The surface that the binder covers on its target, the SMI1-KNR4 cell-wall protein from Lentzea, has two neighbouring parts. One is a helix face whose leucines join nearby valines and a phenylalanine in a nonpolar patch. The other is a more polar stretch of loop and strand, bearing asparagines, aspartates, a serine and a histidine.

The target sequence is: MDLVDTWRALLGDVGKPAPQVDWAAVEAELGTALPADYRVLAENYPGLDIGQFLSVFHPVSSGPDEFSLREFAEQTLGNLRKLREDVPGLIPHPLHPEPGGVLPWGVTDNNDFLCWLRKGEPDEWPVVVTSVHEWWVHEGNMQSFLVGVLKREIVCPLFPDDFPDEDVVVESV

The starting design, a minibinder of 76 residues, is: KIKLDEFFLIVKYFSSLSITREEFEEIVEKLAKDGLINLSEDKYVSKSPPPLKESEEKIEEMDDLEYEVYLFAQYL

Structure prediction before any mutation:
């Protein structure tokens, strides 16, 4: 099953079209190429709210009060840099744009941050989940992480036991 | 569990609300006294068991800043 078919099977129809994305501009602003699974997601879906719990940011914000991927990543990285300055050693990974740095793309209502770990080529980047005091690596790409979590095939130890519900609802932001 | 100093910095940098160290300490001590979080003698914070029915009234009475700190503590 290709990338788009996997996303459609997982996420369904959210009733709102994806905004058009200028990938050259997005990747230039972020300072990195992005993985194909995310690009296919963003070409077919707007920003997402999964199970009223897990938000996936889109390169184009849904409105002036909503973060784009870049705005979310910059705020989260800025906060992580301030924390690293005050508590050396708390953060076990580099921070984008540093080589091999984490690059945030999502957040939960519990303030778990979902990031790419920029190890290797973009399509091979694993996912890191962090509550900042706890850090966990999914050894797979973003699509495999979301499929695994939403189908209860993997367990993210930072997530509550009741996520996802059996009939998880996916909504546009 | 997390050291109190580290928990303060996480709340300070990741909350949408401004909090001073003084306000934070007062809130944490109140929450611990009320059994809504655990604070050890050596200043580690951890989440408490699900609140009792009496504790639900205390949660309802929290101002925004107390509630924010309480929420951060529930996901420790």
């Amino acid at each position: 099953m290709d990338l788009v078919d996997t996303w459609r099977a997982l996420l369904g129809d959210v009733g709102k079209p994806a905004p058009q994305v200028d990938w050259a501009a997005v990747e230039a602003e972020l300072g990195t190429a992005l993985p194909a699974d995310y690009r296919v997601l963003a070409e077919n879906y707007p920003g997402l709210d999964i199970g009223q719990f897990l938000s996936v940011f889109h390169p184009v914000s849904s409105g002036p009060d909503e973060f784009s991927l870049r705005e979310f990543a910059e705020q989260t990285l800025g906060n992580l840099r301030k924390l690293r300055e005050d508590v050396p050693g708390l953060i076990p990974h580099p921070l984008h744009p540093e080589p091999g740095g984490v690059l945030p793309w999502g957040v939960t209502d519990n303030n778990d941050f979902l990031c790419w770990l920029r190890k290797g080529e973009p399509d091979e980047w694993p996912v890191v989940v962090t509550s900042v005091h706890e850090w966990w690596v999914h050894e797979g790409n973003m699509q495999s992480f979301l499929v695994g979590v939403l189908k209860r095939e993997i367990v993210c130890p930072l997530f509550p036991d009741d996520f996802p519900d059996e009939d998880v609802v996916v909504e546009s932001v | 569990k997390i050291k109190l100093d580290e928990f303060f910095l996480i709340v300070k940098y990741f909350s949408s609300l401004s909090i001073t160290r003084e306000e934070f300490e007062e809130i944490v001590e109140k929450l611990a006294k009320d059994g809504l979080i655990n604070l050890s003698e050596d200043k580690y914070v951890s989440k408490s068991p699900p609140p009792l029915k009496e504790s639900e009234e205390k949660i309802e009475e929290m101002d925004d800043l107390e509630y924010e700190v309480y929420l951060f503590a529930q996901y420790l």

Every structure and every effect on binding described here comes from computation, not from experiment.

At the start, the binder's first helix supplies most of the interface. Its Glu6 rests on target Val87, its Leu9 on target Leu83 and Asp86, and its Phe14 among target Asn79, Leu80, Phe113 and Val132. Binder Tyr13 lies along target Lys82 and Leu83 and hydrogen-bonds to Asn79 and Asp86. Elsewhere, binder Ile2 meets target His133, and Tyr75 in the binder's fourth helix hydrogen-bonds to target Asn110. Each design is made from, and compared with, the best so far, called the incumbent.

The first design has asparagine in place of Glu6 and leucine in place of Phe72. It scores below the incumbent. Before the substitutions, Glu6 leans on target Val87, while Phe72, in the fourth helix, only grazes target Asn111. The new binder cannot be placed reliably on the target, so its contacts offer no explanation, and the starting design stays.

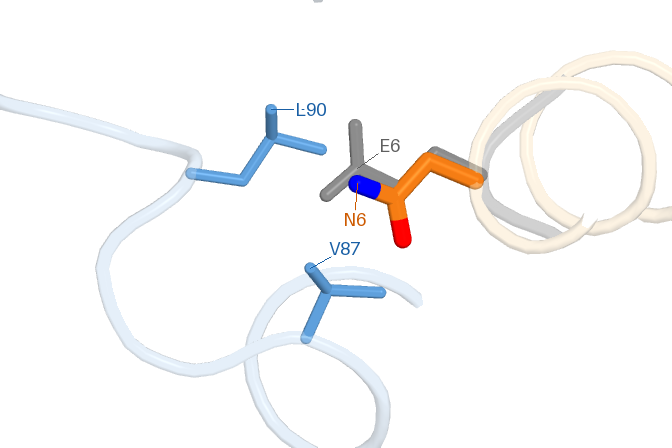
Asparagine in place of binder Glu6 near target Val87 and Leu90, with the old side chain gray, the new one orange and target residues blue. Here and below, any dashes link polar atoms that lie close in one sampled model; the text goes by what most predictions agree on, which may be fewer bonds.

The second design puts methionine in place of Phe14 and asparagine in place of Leu71. It is predicted to bind far more tightly and becomes the incumbent. Met14 keeps all of the phenylalanine's partners and adds target Leu83, which suggests that a flexible nonpolar chain fits this patch better than a rigid ring. In the fourth helix, Asn71 hydrogen-bonds to target Asn110, where leucine had no lasting contact. Binder Ile10 also gains target Leu90, and binder Glu68 and Tyr75 form hydrogen bonds to target Asn111 and Asp112, respectively. Either substitution, or both, could account for the gain.

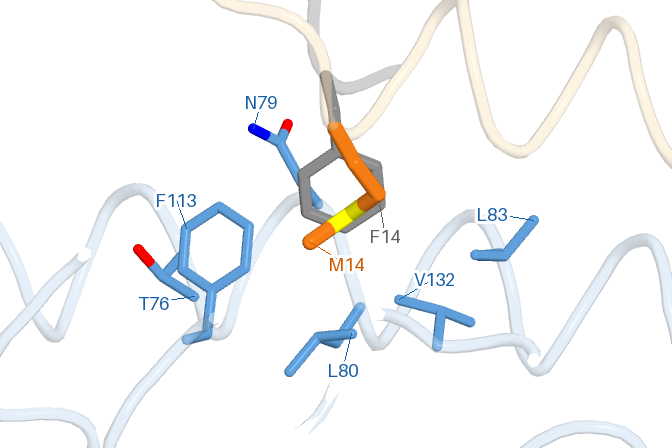
Methionine in place of binder Phe14, among target Asn79, Leu80, Leu83, Phe113 and Val132.

With glutamate in place of both Ile10 and Ser16, the third design scores far below the incumbent. Ile10, in the first helix, sits against target Leu83, Leu90 and Val132. Glutamate gives up the latter two, although it gains a hydrogen bond to target His133. A carboxylate is costly to strip of water, and that bond probably fails to repay the cost. The loop substitution at 16 loses only a faint contact with target Asn111.

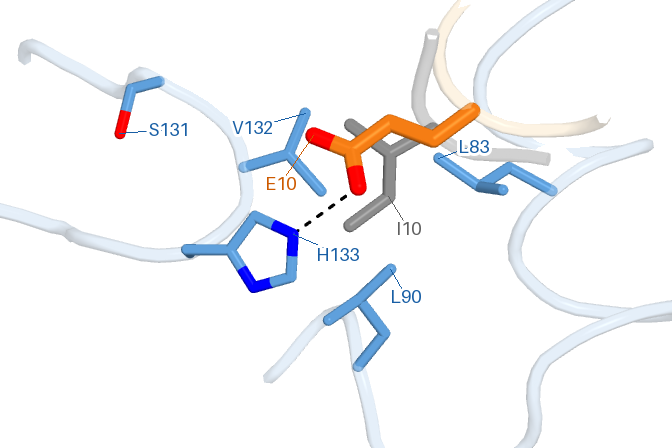
Glutamate in place of binder Ile10, with target Leu83, Leu90, Val132 and His133.

The fourth design combines asparagine in place of Glu6, phenylalanine in place of Leu9, tyrosine in place of Met14 and aspartate in place of Asn71. The set is predicted to be very damaging. No dependable model of the complex emerges. Tyrosine may be too bulky and polar for the methionine's site, and aspartate cannot donate a side-chain hydrogen bond to target Asn110 as asparagine can, but both explanations are conjecture.

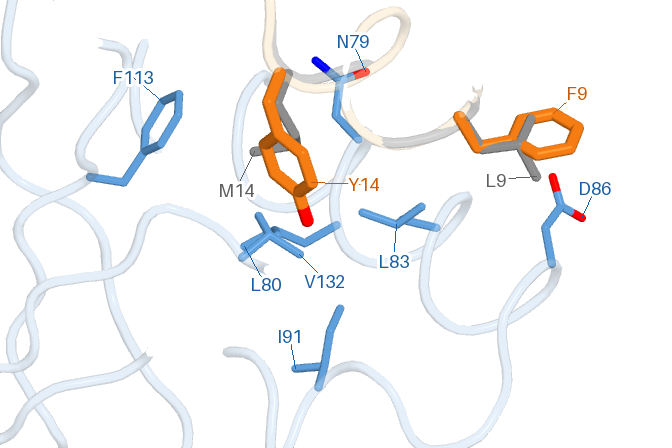
Tyrosine in place of binder Met14 and phenylalanine in place of Leu9, laid onto the earlier pose beside target Leu80, Leu83, Asp86 and Phe113.

In the fifth design, glycine stands in place of Ile2, alanine in place of Glu6 and lysine in place of Leu76. It is expected to be a much weaker binder. Alanine no longer reaches target Val87, and glycine makes no lasting contact. At the binder's C-terminus, lysine abandons the leucine's contact with target His133 and merely brushes Asp161. Hydrogen bonds from the fourth helix to target Asn110, Asn111 and Asp112 also vanish, so losing nonpolar contacts at the edges may shift the binder as a whole.

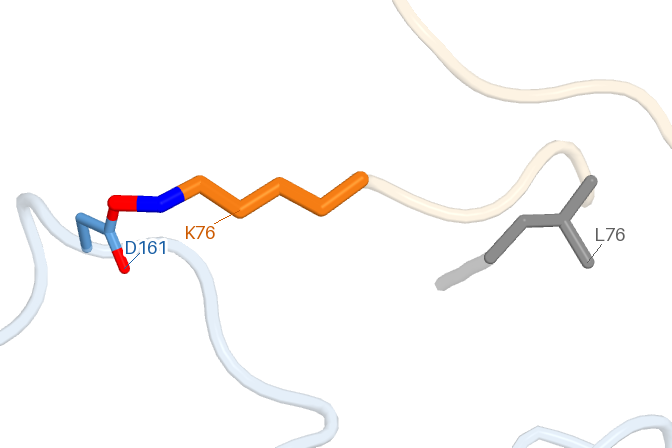
Lysine in place of binder Leu76 near target Asp161, with the old binder laid onto the new pose.

The sixth design has lysine in place of Leu52 and asparagine in place of Tyr75. It scores above the incumbent, and both substitutions are kept. Position 52 lies in a loop and has no stable target contact either way. Asn75 retains the tyrosine's hydrogen bond to target Asp112 and its contact with Ser131, but bonds to the backbone of target Asn110 instead of Leu158. A short amide plausibly suits this polar site, although the pair is not tested separately. The gain comes despite the loss of the hydrogen bonds from binder Glu68 and Asn71.

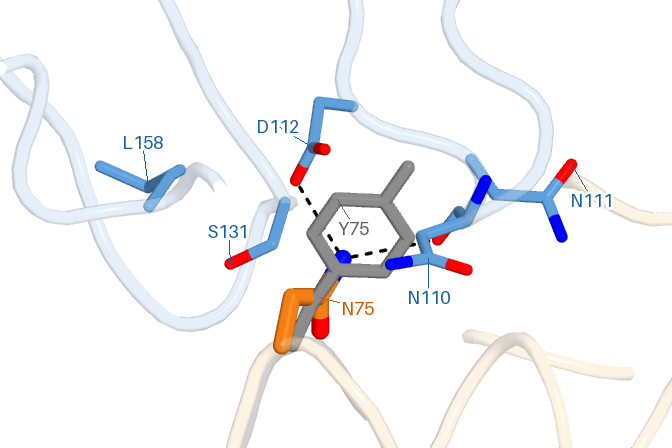
Asparagine in place of binder Tyr75 near target Asn110, Asp112, Ser131 and Leu158, with the old binder laid onto the new pose.

Methionine in place of Lys1, lysine in place of Asn71 and arginine in place of Asn75 make the seventh design, which is predicted to bind more weakly. Arg75 forms a salt bridge with target Asp112, Lys71 bonds to the backbone of target Asp109, and Met1 skims target His133. These contacts look favorable and do not readily explain the result. Arginine does forfeit the bond to the backbone of target Asn110, reaching Leu158 instead, and long side chains lose more freedom when fixed in place.

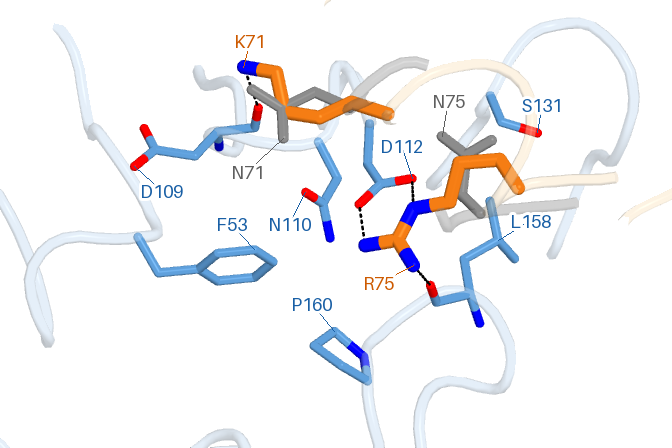
Arginine in place of binder Asn75 and lysine in place of Asn71, with target Asp109, Asn110, Asp112 and Leu158.

The eighth design carries leucine in place of Glu6, glycine in place of Ser15, glutamate in place of Arg21 and lysine in place of Gln74. Together they are predicted to be advantageous, giving a new incumbent. Glu6 by now makes only glancing contacts, whereas leucine settles against target Val87 and Leu90. Matching nonpolar surfaces is a likely contribution, though not an isolated one. Positions 15 and 21 have no settled target partners, and Lys74 rests on target Asn110 as glutamine did. New hydrogen bonds also join binder Ser16 to target Asn79 and binder Asn75 to target His133.

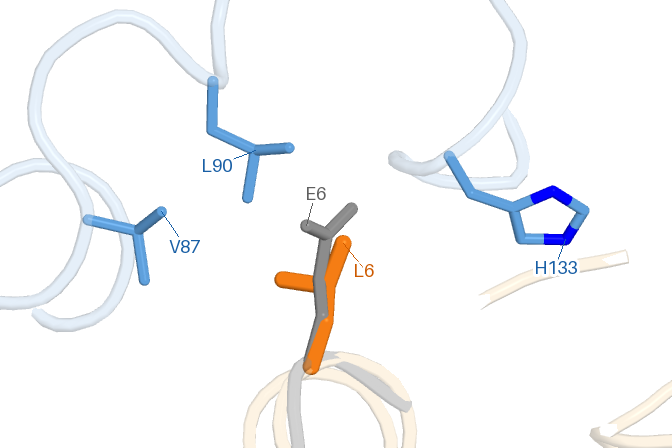
Leucine in place of binder Glu6, with target Val87, Leu90 and His133.

The ninth design has valine in place of Ile10, tryptophan in place of Tyr13, glutamate in place of Met14 and glutamine in place of Phe72. It scores far below the incumbent. Its position on the target is uncertain, so only the old contacts can guide us. Tryptophan lacks the hydroxyl that can bond to target Asp86, and glutamate would bring charge up against target Leu80, Leu83 and Phe113. All the replaced residues touch the target, and any could share the blame.

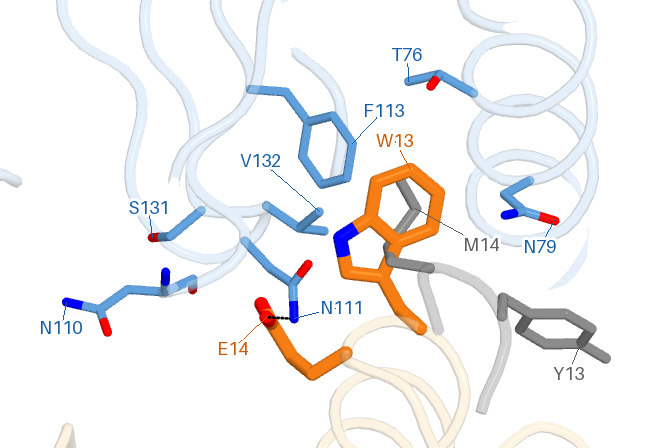
Tryptophan in place of binder Tyr13 and glutamate in place of Met14, with target Asn79, Asn111, Phe113 and Val132.

With glutamine in place of Met14 and serine in place of Asn75, the tenth design is expected to be a weaker binder. Glutamine resembles methionine in length, keeps most of its partners and even bonds to the backbone of target Leu80, but its amide is probably ill suited to such nonpolar surroundings. Serine holds the bond to target Asp112 while losing those to His133 and the Asn110 backbone.

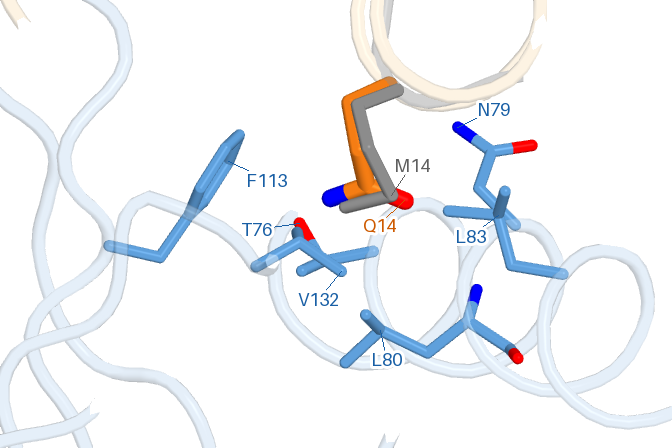
Glutamine in place of binder Met14, among target Leu80, Leu83, Phe113 and Val132.

The eleventh design puts phenylalanine in place of Leu9 and arginine in place of Lys74. The pair is predicted to be damaging. Where leucine lightly touches target Leu83 and Val87, the ring presses on Asp86 and Val87, and arginine adds a hydrogen bond to target Asn110. The contacts leave the decline unexplained: more contact need not mean a better design.

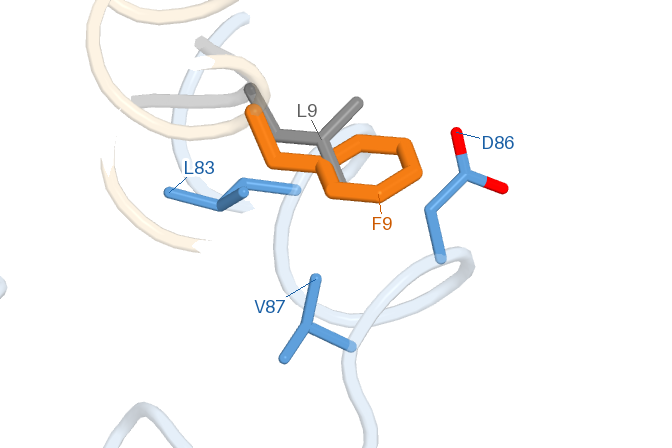
Phenylalanine in place of binder Leu9, with target Leu83, Asp86 and Val87.

Isoleucine in place of Asn71 and tyrosine in place of Asn75 give the twelfth design, predicted to bind far more weakly. Both new side chains lie against target Asn110, and tyrosine also reaches target Pro160, but the hydrogen bonds from position 75 to target Asn110, Asp112 and His133 are gone. Covering polar groups without bonding to them is probably costly, which agrees with the sixth design.

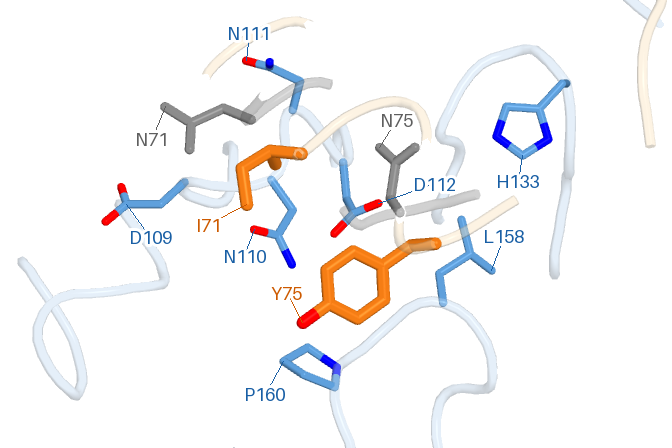
Tyrosine in place of binder Asn75 and isoleucine in place of Asn71, with target Asn110, Asp112, His133 and Pro160.

The thirteenth design has glutamate in place of Asp5, phenylalanine in place of Lys12 and serine in place of Ala73. It is expected to be a stronger binder and takes over as incumbent. None of these helical positions engages the target steadily, before or after. Indeed, binder Leu6 loses target Val87, binder Met14 loses target Val132, and binder Ser16 loses its bond to target Asn79. An indirect effect on the helices is possible, but the contacts do not account for the gain.

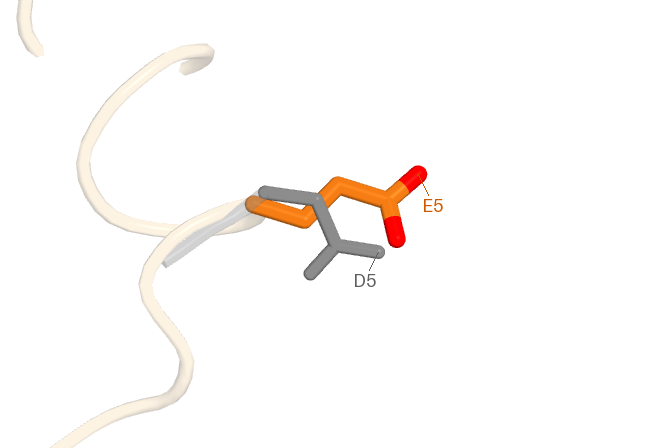
Glutamate in place of binder Asp5, with no target residue close enough to be drawn.

The fourteenth design has isoleucine in place of Leu4 and valine in place of both Ala32 and Ile37. It scores far below the incumbent. The original residues, in the first helix, the second helix and a loop, have no persistent target contacts, and the new complex cannot be modelled with confidence. Isoleucine and valine branch close to the backbone and favor helices less than leucine and alanine do, so the binder's own fold may suffer.

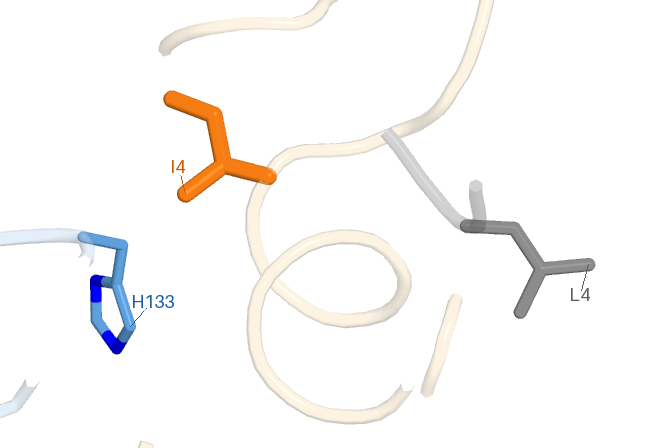
Isoleucine in place of binder Leu4, laid onto the earlier pose with target His133.

With leucine in place of Phe72 and arginine in place of Lys74, the fifteenth design is predicted to bind more weakly. Leucine still meets target Asn111, though presumably with less surface than the ring, and arginine retains only slight contact with target Asn110. New hydrogen bonds from the binder's Met14 backbone to target Asn111 and from its Asn71 to target Asp109 apparently do not compensate.

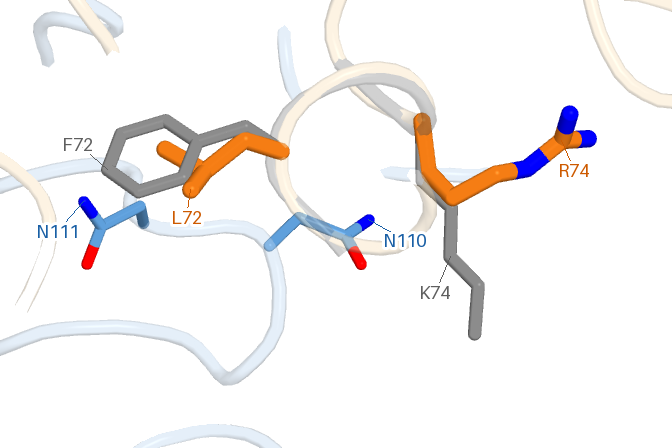
Leucine in place of binder Phe72 and arginine in place of Lys74, with target Asn110 and Asn111.

The thirteenth design is therefore the best overall, and it carries forward the substitutions of the second, sixth and eighth. It scores far above the starting design, and its interface is modelled with confidence.

Its sequence is: KIKLELFFLIVFYMGSLSITEEEFEEIVEKLAKDGLINLSEDKYVSKSPPPKKESEEKIEEMDDLEYEVYNFSKNL

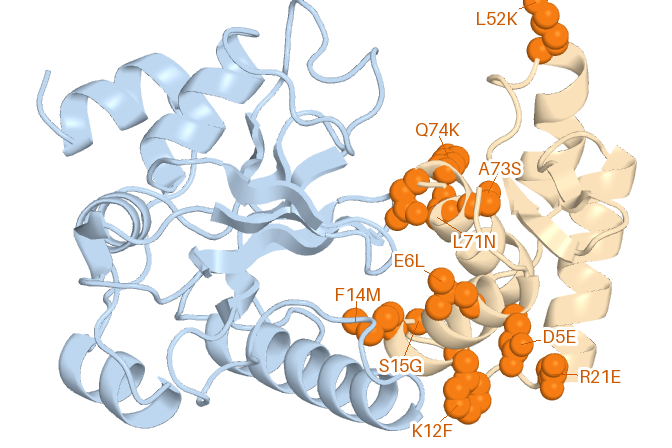
The whole final complex, with the target pale blue, the binder pale orange and side chains that differ from the start as orange spheres.

The predictions favor a binder that matches each part of this surface, with the caution that no substitution is tested alone. In the first helix they favor nonpolar side chains: leucine at 6 against target Leu90, isoleucine at 10 against target Val132 and His133, and flexible methionine at 14 against target Leu80, Leu83 and Phe113. Beside these, binder Tyr13 lies along the target helix and bonds to Asp86. In the fourth helix they favor a compact amide at 75, bonding to target Asn110, Asp112 and His133, supported by asparagine at 71, phenylalanine at 72 on target Asn111 and lysine at 74 on target Asn110. Binder Ile2 and Leu76 add nonpolar cover to target His133.

The predictions disfavor designs with charged or polar side chains at binder positions 10 and 14, long residues or serine at 75, smaller residues at 72, phenylalanine at 9 or arginine at 74. They also caution against stripping the nonpolar residues from the chain ends, and against assuming that a conservative substitution away from the interface is harmless.